# Reading an antibody interface on the pilus assembly protein PilZ

The surface covered by this antibody Fv is a stretch of β-strands and adjoining loops, where small hydrophobic side chains lie among charged ones. It belongs to the pilus assembly protein PilZ from an unclassified Candidatus Omnitrophota organism. All structures and binding outcomes here come from a prediction model, and none has been measured.

Target sequence: MAQERREFHRVPQQFEVQYRLAGQMAASWHPAVTLNLSAAGVRMATDESLENDASVELKLQLPNSPQPLVVHGRVIWSQLQASGVCEIGVAFVDQSPEQQLHLDTLVQFLRKNV

Starting design: VH: QVQLQQSGAELSKPGASVKMSCKASGYTSPSPIMHWIKQRPGQGLEWIGYIELHNGKVEYNQNFKDKATLTADKSSSTAYMELSSLTSEDSAVYYCARRFLSEDYWGQGTTLTVSS VL: DIQLTQSPSSLAVSAGDNVTMSCKSSQSLQSEGSPLNYLAWYQQKPGQSPKLLIYWGSKRFSGVPDRFTGSGSGTDFTLTISRVQVEDLAIYYCHQYLTTPTFGGGTKLEIK

Predicted complex (target, then binder):
């Protein structure tokens, strides 16, 4: 059985997101800005470092909808730059088929300006 | 509601050292980064370095690597900067700052005067 | 280190005027794989600490009036202030945070 590898196109559009550590429903949402986004993950910049393999929730604003999309992610890498900006790579994990459809739709919408 | 309170003005002699503080309160970030900036009278801004308050990780501007030492006390949310081997060129206002995205907070500044 | 050159060094205008000031970088301030520009604008009024106006080149910081506009990309950036008000008297600094952070020399704005 061959593994099918989906190709996820990255959209290099600035997009504000919010994140927090998973399982902390009372925790405040912290802002970040995307450097790029795909249906499989996000590269973002923020003002704090996160540990590799940390579980996070990401709140994504959907176009044409007042309801945000909240997805789970895992920190793949975190790099604190000499400037004090922290770049973080997050892989989306454990999304439902409905969440995956919303992610695909969001990425498709952002690419529509091409 | 975030506040950065800096220690009071300092008068020092050439060759001495001085340690100034910046106490943070009301912040919500779990791992805040504190920047230090120098401004000589009538002149622009110079970045000195940063410290990550929760783990003490530092990064310095090379021009200040032998002049400034940044430390932090996580339990009191206080950052410190020590300036060594003072000269008249060190006379300036020194700011601590939190700068990025949802936060832009600066301390009131600490004025250092170095005179013989 | 990335050098930022601001122009003009100073200007004086009447209230209600529109003003434009420039910041030129010795290197591109765009990150690889992203359209983001690692450029901010600060306002410093006499006797006060600097305050953030614009970051990421064009993003207005929370609470900043919409008459402040950041534009440009790569190496050339502009701060525009429409309908200048008396309280806009300040020195304006550009600042890059792509590499070792640096500031421009400032543009002093005076109101007649």
């Amino acid at each position: 059985m061959a593994q099918e590898r989906r190709e996820f196109h990255r959209v290099p559009q600035q997009f504000e997101v919010q994140y927090r550590l998973a399982g902390q429903m009372a925790a405040s949402w912290h802002p970040a800005v995307t450097l790029n986004l795909s249906a499989a993950g996000v590269r973002m910049a923020t003002d704090e470092s996160l540990e590799n393999d940390a579980s996070v929730e990401l709140k994504l604003q959907l176009p044409n909808s007042p309801q945000p999309l909240v997805v789970h992610g895992r920190v793949i890498w975190s790099q604190l730059q000499a400037s004090g900006v922290c770049e973080i790579g997050v892989a989306f994990v454990d999304q439902s088929p409905e969440q995956q459809l919303h992610l695909d739709t969001l990425v498709q919408f952002l690419r529509k300006n091409v | 509601q975030v506040q950065l309170q800096q220690s009071g003005a300092e008068l020092s002699k050439p060759g001495a050292s001085v340690k100034m503080s910046c106490k943070a309160s009301g912040y919500t970030s779990p791992s805040p980064i504190m920047h230090w900036i120098k401004q000589r009278p009538g002149q622009g801004l110079e970045w000195i370095g940063y410290i990550e308050l929760h783990n003490g990780k530092v990064e310095y501007n090379q021009n200040f690597k032998d002049k400034a030492t940044l430390t932090a006390d996580k339990s009191s949310s206080t950052a410190y900067m020590e300036l060594s081997s003072l000269t008249s060129e060190d006379s300036a206002v020194y700011y601590c700052a939190r700068r990025f995205l949802s936060e832009d907070y600066w301390g009131q500044g600490t004025t250092l005067t170095v005179s013989s | 280190d990335i050098q930022l050159t601001q122009s003009p060094s100073s200007l004086a205008v009447s209230a209600g005027d529109n003003v434009t000031m420039s910041c030129k970088s010795s290197q591109s301030l765009q990150s690889e794989g992203s359209p983001l520009n690692y450029l901010a604008w600060y306002q410093q009024k006499p006797g006060q600490s600097p305050k953030l106006l614009i970051y990421w080149g064009s993003k207005r910081f929370s609470g900043v009036p919409d008459r402040f506009t950041g534009s440009g990309s790569g190496t050339d950036f502009t701060l525009t202030i429409s309908r200048v008000q008396v309280e806009d008297l300040a020195i304006y600094y550009c600042h890059q945070y792509l590499t070792t952070p640096t500031f421009g020399g400032g543009t002093k704005l005076e109101i007649k």

HC and LC mark residues of the antibody's heavy and light chains, and residues without a prefix belong to the target. Numbering runs sequentially along each chain. Each round makes replacements in the running best, which is initially the starting design.

## Round 1: LC L36F

LC L36, in CDR-L1, rests against target Q14 and L35. Replacing it with phenylalanine leaves predicted affinity about the same, and the starting design stays.

The ring keeps both contacts and reaches P12 and Q13, while LC W56 picks up Q14. Touching more of the target does not necessarily improve a design.

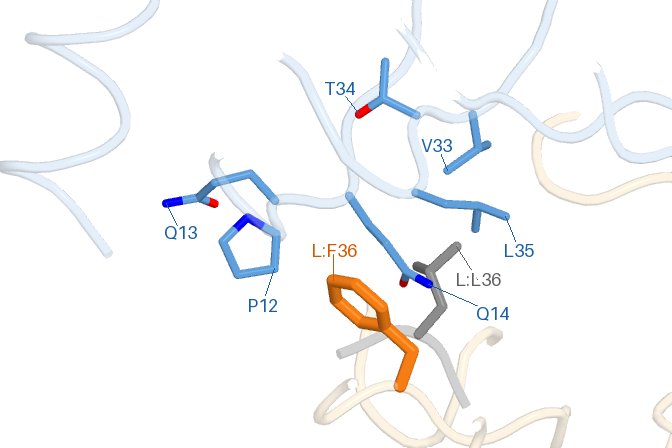
LC L36F near target P12, Q13, Q14 and L35, with the old side chain in gray, the new one in orange and target residues in blue. Dashes in these pictures mark polar contacts in a single prediction; the text goes by what most predictions agree on, which may be fewer bonds.

## Round 2: HC H35F and LC S31T

HC H35 in CDR-H1 only grazes S83 and G84, and LC S31 in CDR-L1 lies just within reach of R43 and E87. The variant is predicted to bind about as well as the running best and is not kept.

HC F35 settles against G84, while LC T31 has no lasting contact. Both original residues are marginal to the interface, which may explain the indifference.

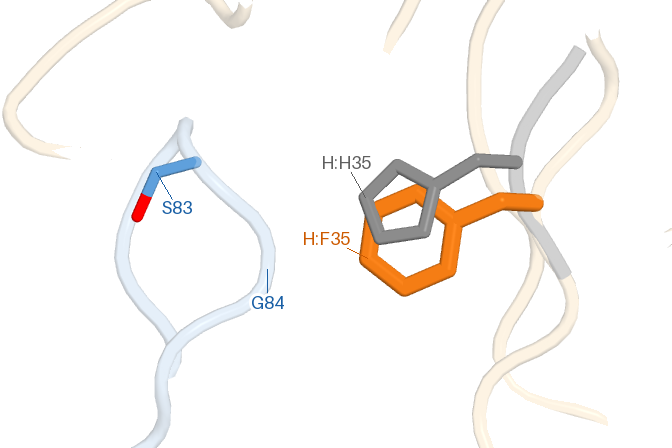
HC H35F beside target S83 and G84.

## Round 3: HC S29G/Y50S

HC S29 in CDR-H1 hydrogen-bonds to E48. HC Y50 in CDR-H2 lies across L80, A82, S83 and G84 and hydrogen-bonds to the backbone of Q81. Together the replacements are predicted to impair binding, so they are dropped.

The model cannot place this variant reliably. Serine is too small to cover the turn that tyrosine spans, a plausible cause, although the loss of the HC S29 hydroxyl could also matter.

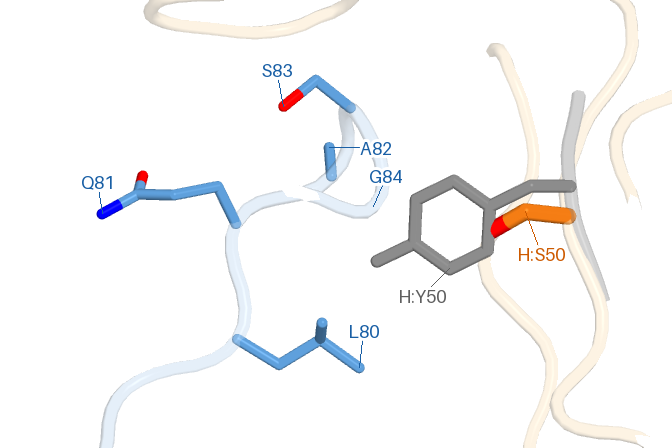
HC Y50S with the target segment from L80 to G84.

## Round 4: HC F100L/L101F

Two CDR-H3 neighbors trade side chains: HC F100, which contacts T46 and D47, and HC L101, which contacts V33 and A45. Predicted affinity hardly moves, and the running best is unchanged.

HC L100 only brushes D47, whereas HC F101 covers V33, A45, T46, D47 and V85. HC I33 loses G84. The relocated ring seems to take over the old ring's contacts, so gains and losses may cancel.

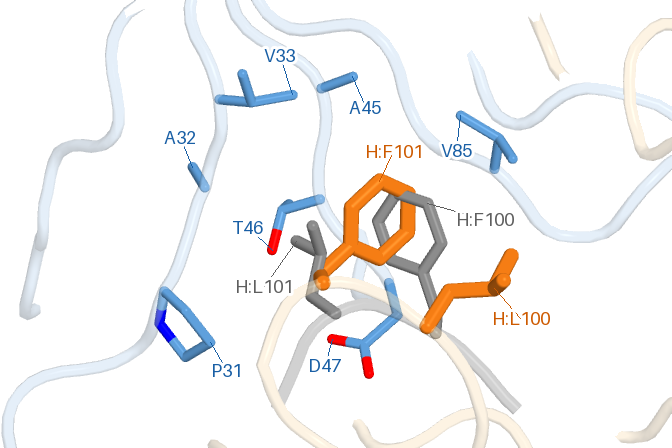
HC F100L/L101F with target V33, A45, T46, D47 and V85.

## Round 5: HC P30E

HC P30 in CDR-H1 sits against E48. With glutamate here, the design is about equally likely to bind, by the model, and proline stays.

HC E30 touches L21 and makes a backbone hydrogen bond to E48, while HC K57 loses L80. This looks like an even exchange.

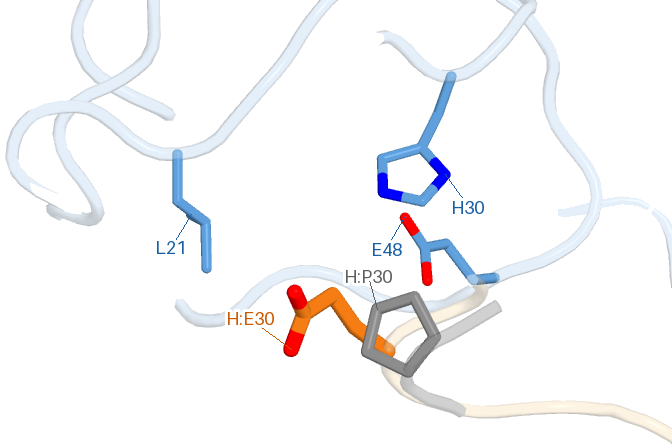
HC P30E near target L21, H30 and E48.

## Round 6: HC F100G and LC L98R

HC F100 leans on T46 and D47, while LC L98 in CDR-L3 has no consistent target contact. The pair is predicted to improve binding and becomes part of the running best.

HC G100 makes no stable contact, and LC R98 only skims S83. Target L35 gains LC W56 as a partner and loses LC L36. These contacts do not readily explain the gain. Removing the ring may let the loops settle differently, but neither replacement can be credited alone.

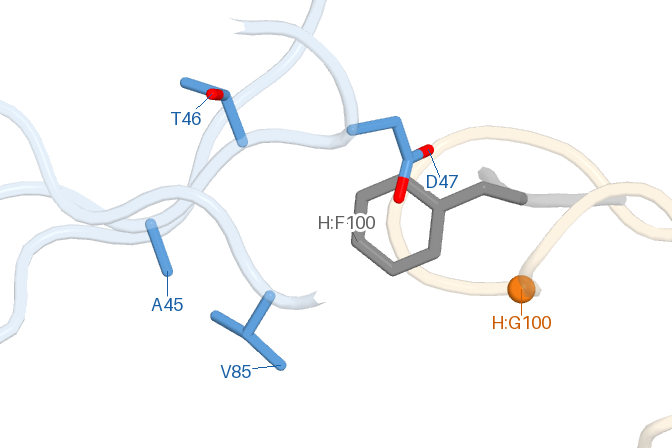
HC F100G with target A45, T46, D47 and V85.

## Round 7: HC P30L and LC Y38K

HC P30 contacts E48, and LC Y38 in CDR-L1 hydrogen-bonds to E87. Predicted affinity decreases sharply, and both replacements are discarded.

No dependable pose emerges. Lysine might seem a good partner for acidic E87, but target R43 is also nearby, so charge repulsion or loss of the ring could be costly. HC P30L may share the blame.

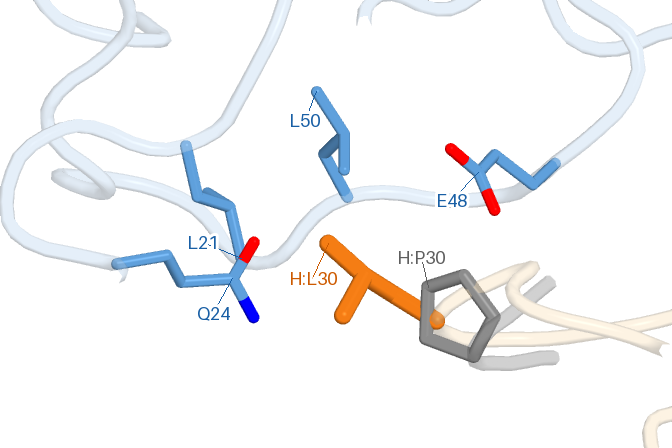
HC P30L near target L21, Q24, E48 and L50.

## Round 8: LC L36W

In the running best, LC L36 now touches F15. The tryptophan variant is predicted to bind far more weakly, so leucine remains.

Its placement on the target is uncertain. Phenylalanine is tolerated in round 1, so either the larger indole exceeds the available space or the round 6 replacements have changed that space.

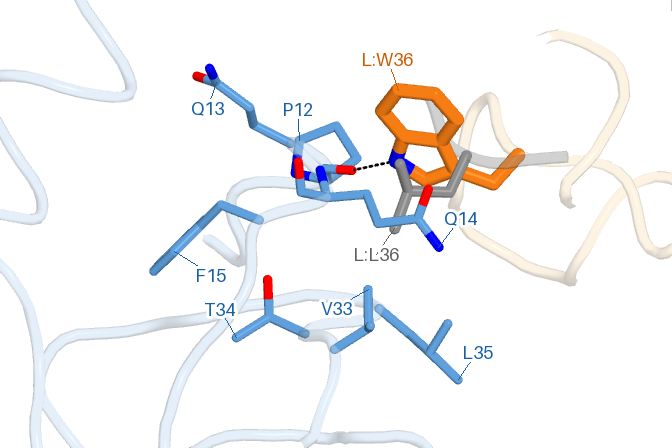
LC L36W with target P12 to F15 and V33 to L35.

## Round 9: HC Y50M and LC T99Y

HC Y50 still spans L80 to G84 and bonds to the Q81 backbone, while LC T99 in CDR-L3 lightly touches S83. This variant is less likely to bind, by the model, and is set aside.

HC M50 retains only G84, and LC Y99 has just the same faint contact with S83. As in round 3, losing the tyrosine's broad face and hydrogen bond is the likely cost, though neither round isolates it.

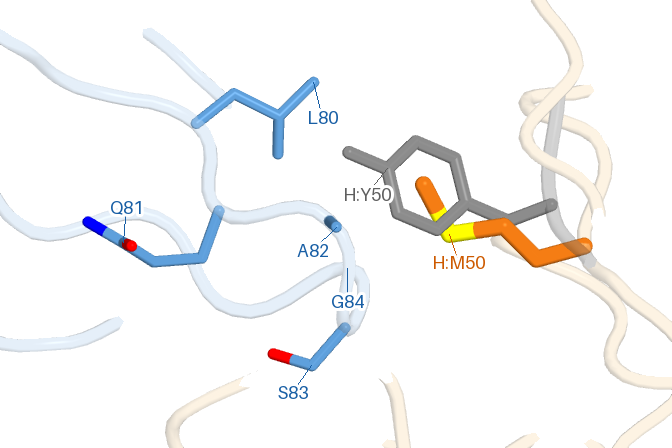
HC Y50M beside target L80, Q81, A82, S83 and G84.

## Round 10: HC I33V

HC I33 in CDR-H1 now rests on L80, and valine shortens it by one carbon. Predicted affinity increases, and the replacement is carried forward.

HC V33 keeps L80. Elsewhere, LC S31 gains a hydrogen bond to the L35 backbone, HC L101 loses A45, and HC E103 is no longer close to the like-charged D47. The smaller side chain may allow a fit with less repulsion.

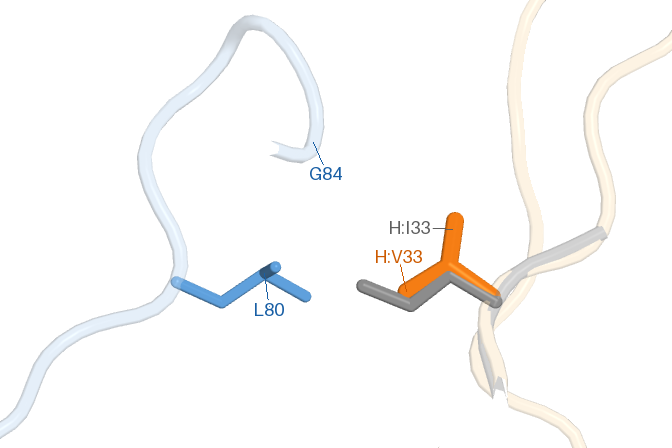
HC I33V near target L80 and G84, with the old binder laid onto the variant's pose.

## Round 11: HC S31T and LC Y38F

HC S31 in CDR-H1 makes glancing contact with S49. LC Y38 lies against L35 and hydrogen-bonds to R43 and E87. The variant is predicted to bind more tightly and becomes the running best.

HC T31 now meets D47, and LC F38 keeps L35 without the hydrogen bonds. The gain comes despite LC R60 approaching the like-charged R10. The new packing may help, and hydrogen bonds to charged groups can be worth little when water serves equally well. The two contributions cannot be separated.

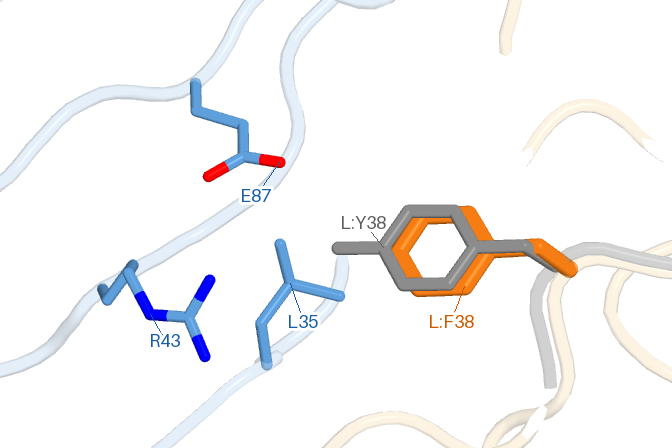
LC Y38F with target L35, R43 and E87.

## Round 12: HC G100L

HC G100 has only a faint contact with D47. Leucine here is predicted to impair binding severely, and glycine stays.

HC L100 presses on D47 and CDR-L1 gains hydrogen bonds, but HC T31 loses D47, and HC V33 and HC E52 both lose L80. Bulk here probably displaces the neighboring heavy-chain loops. That fits round 4, where leucine replaces an already bulky residue without a net penalty.

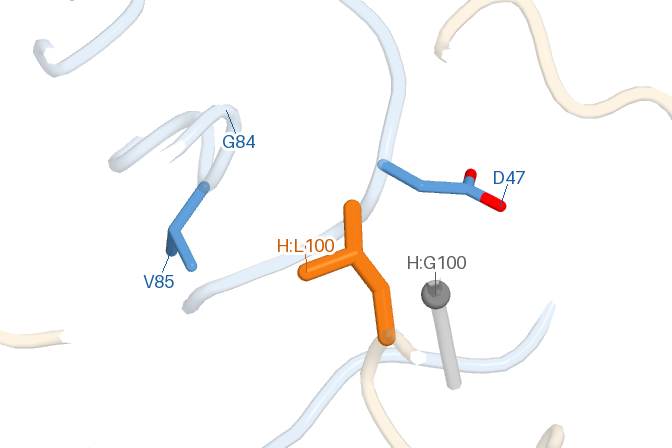
HC G100L near target D47, G84 and V85.

## Round 13: LC P35N

LC P35 in CDR-L1 nestles among V11, F15 and N113. With asparagine, the design is much less likely to bind, by the model, and is not retained.

The pose shifts, and LC N35 forms a backbone-to-backbone hydrogen bond with P12. Other contacts appear, but HC T31 loses D47, and the hydrogen bonds from HC L101 to D47 and LC S31 to L35 disappear. Proline's rigid, nonpolar ring may help hold the whole Fv in position.

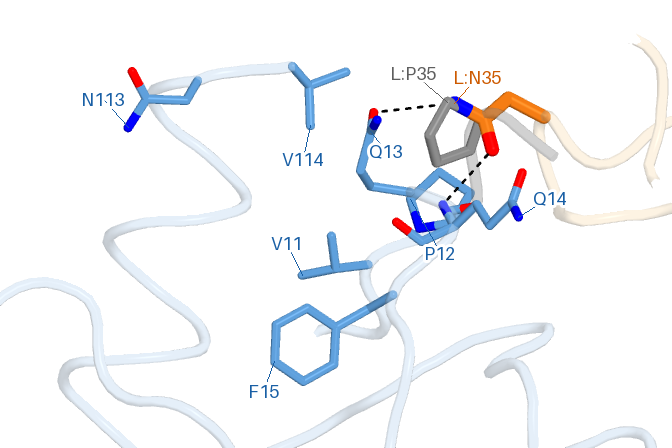
LC P35N with target V11, P12, F15 and N113.

## Round 14: LC P35N/T100Y

The same replacement of LC P35, which contacts V11, F15 and N113, is paired with one at LC T100, a CDR-L3 residue with no regular target partner. Predicted affinity is about level with the running best, which stays in place.

LC N35 contacts F15, N113 and V114 and bonds to the N113 backbone. LC Y100 takes over A82 from HC E59, LC L36 gains F15, and HC L101 loses V33. Comparison with round 13 shows that LC T100Y offsets the penalty, perhaps by steadying the pose from another loop.

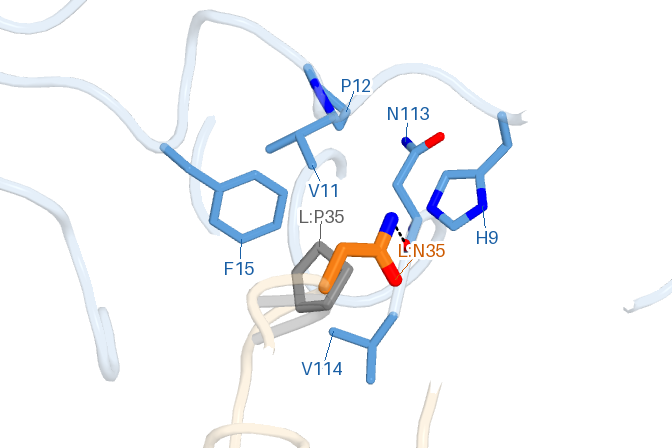
LC P35N near target F15, N113 and V114.

## Round 15: LC G33A/S58K

LC G33 in CDR-L1 sits loosely by F15, L35, N36 and V114, and LC S58 in CDR-L2 grazes H9 and V11. The variant is predicted to bind more weakly and is dropped.

LC A33 gains firmer contact with N36, as does LC K58 with H9, but LC S34 loses L35 and HC T31 loses D47. The added contacts may come at the expense of more useful ones.

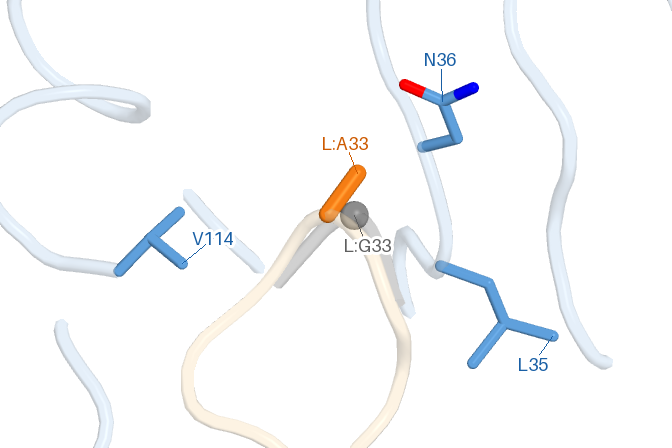
LC G33A beside target L35, N36 and V114.

## Round 16: HC L101Y

HC L101 now fits against P31, A32, V33, T46 and D47, with a backbone hydrogen bond to D47. Predicted affinity decreases steeply with tyrosine, so leucine is kept.

HC Y101 preserves most of these contacts, but HC T31 loses D47 and acidic HC E103 moves close to it again. LC R60 leaves R10, evidently without compensating. Since phenylalanine is tolerated in round 4, the trouble may lie in the hydroxyl or in how a ring fits the altered interface.

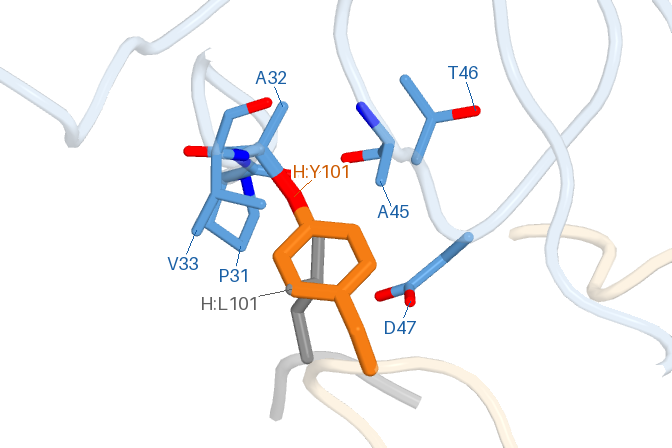
HC L101Y with target P31, A32, V33, T46 and D47.

## Round 17: HC L101H and LC W56K

HC L101 holds the same patch from P31 to V33, plus T46 and D47, while LC W56 in CDR-L2 covers V33, L35 and A45. These replacements are predicted to impair binding greatly, and neither is adopted.

The model finds no convincing arrangement for the complex. Both replacements bring more polar side chains to a largely hydrophobic surface, which probably costs packing, though their shares are unknown.

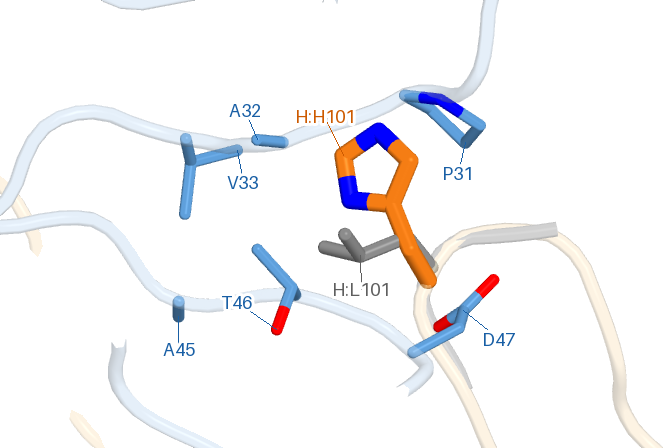
HC L101H laid onto the earlier design's pose, near target V33, A45, T46 and D47.

## What this target wants from a binder

The overall best is the round 11 design, carrying HC S31T/I33V/F100G and LC Y38F/L98R. It is predicted to bind far more tightly than the starting design, with a confidently modelled interface.

Final design: VH: QVQLQQSGAELSKPGASVKMSCKASGYTSPTPVMHWIKQRPGQGLEWIGYIELHNGKVEYNQNFKDKATLTADKSSSTAYMELSSLTSEDSAVYYCARRGLSEDYWGQGTTLTVSS VL: DIQLTQSPSSLAVSAGDNVTMSCKSSQSLQSEGSPLNFLAWYQQKPGQSPKLLIYWGSKRFSGVPDRFTGSGSGTDFTLTISRVQVEDLAIYYCHQYRTTPTFGGGTKLEIK

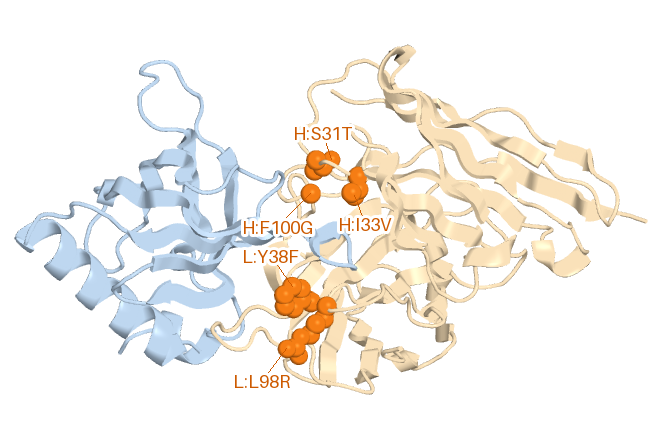
The whole final complex, with the target in pale blue, the binder in pale orange and side chains that differ from the start as orange spheres.

The predictions favor hydrophobic cover for the strand surface around V33, L35 and A45, supplied by leucine at HC 101, tryptophan at LC 56 and an aromatic ring at LC 38. They also favor tyrosine at HC 50 across the turn from L80 to G84, and proline at LC 35 against V11 and F15. LC Y97 adds a backbone hydrogen bond to S83 and LC K59 a salt bridge to E16, though neither is tested by replacement.

Near D47 and L80, the model prefers compact residues: glycine at HC 100, valine at HC 33 and possibly threonine at HC 31, whose contact with D47 is lost in several poorer variants.

The predictions argue against bulk at HC 100, tyrosine at HC 101, tryptophan at LC 36 and asparagine at LC 35 on its own. Paired replacements also caution against giving up the rings at HC 50, LC 38 and LC 56. On this surface, a new contact seems worthwhile only if the other loops keep their fit.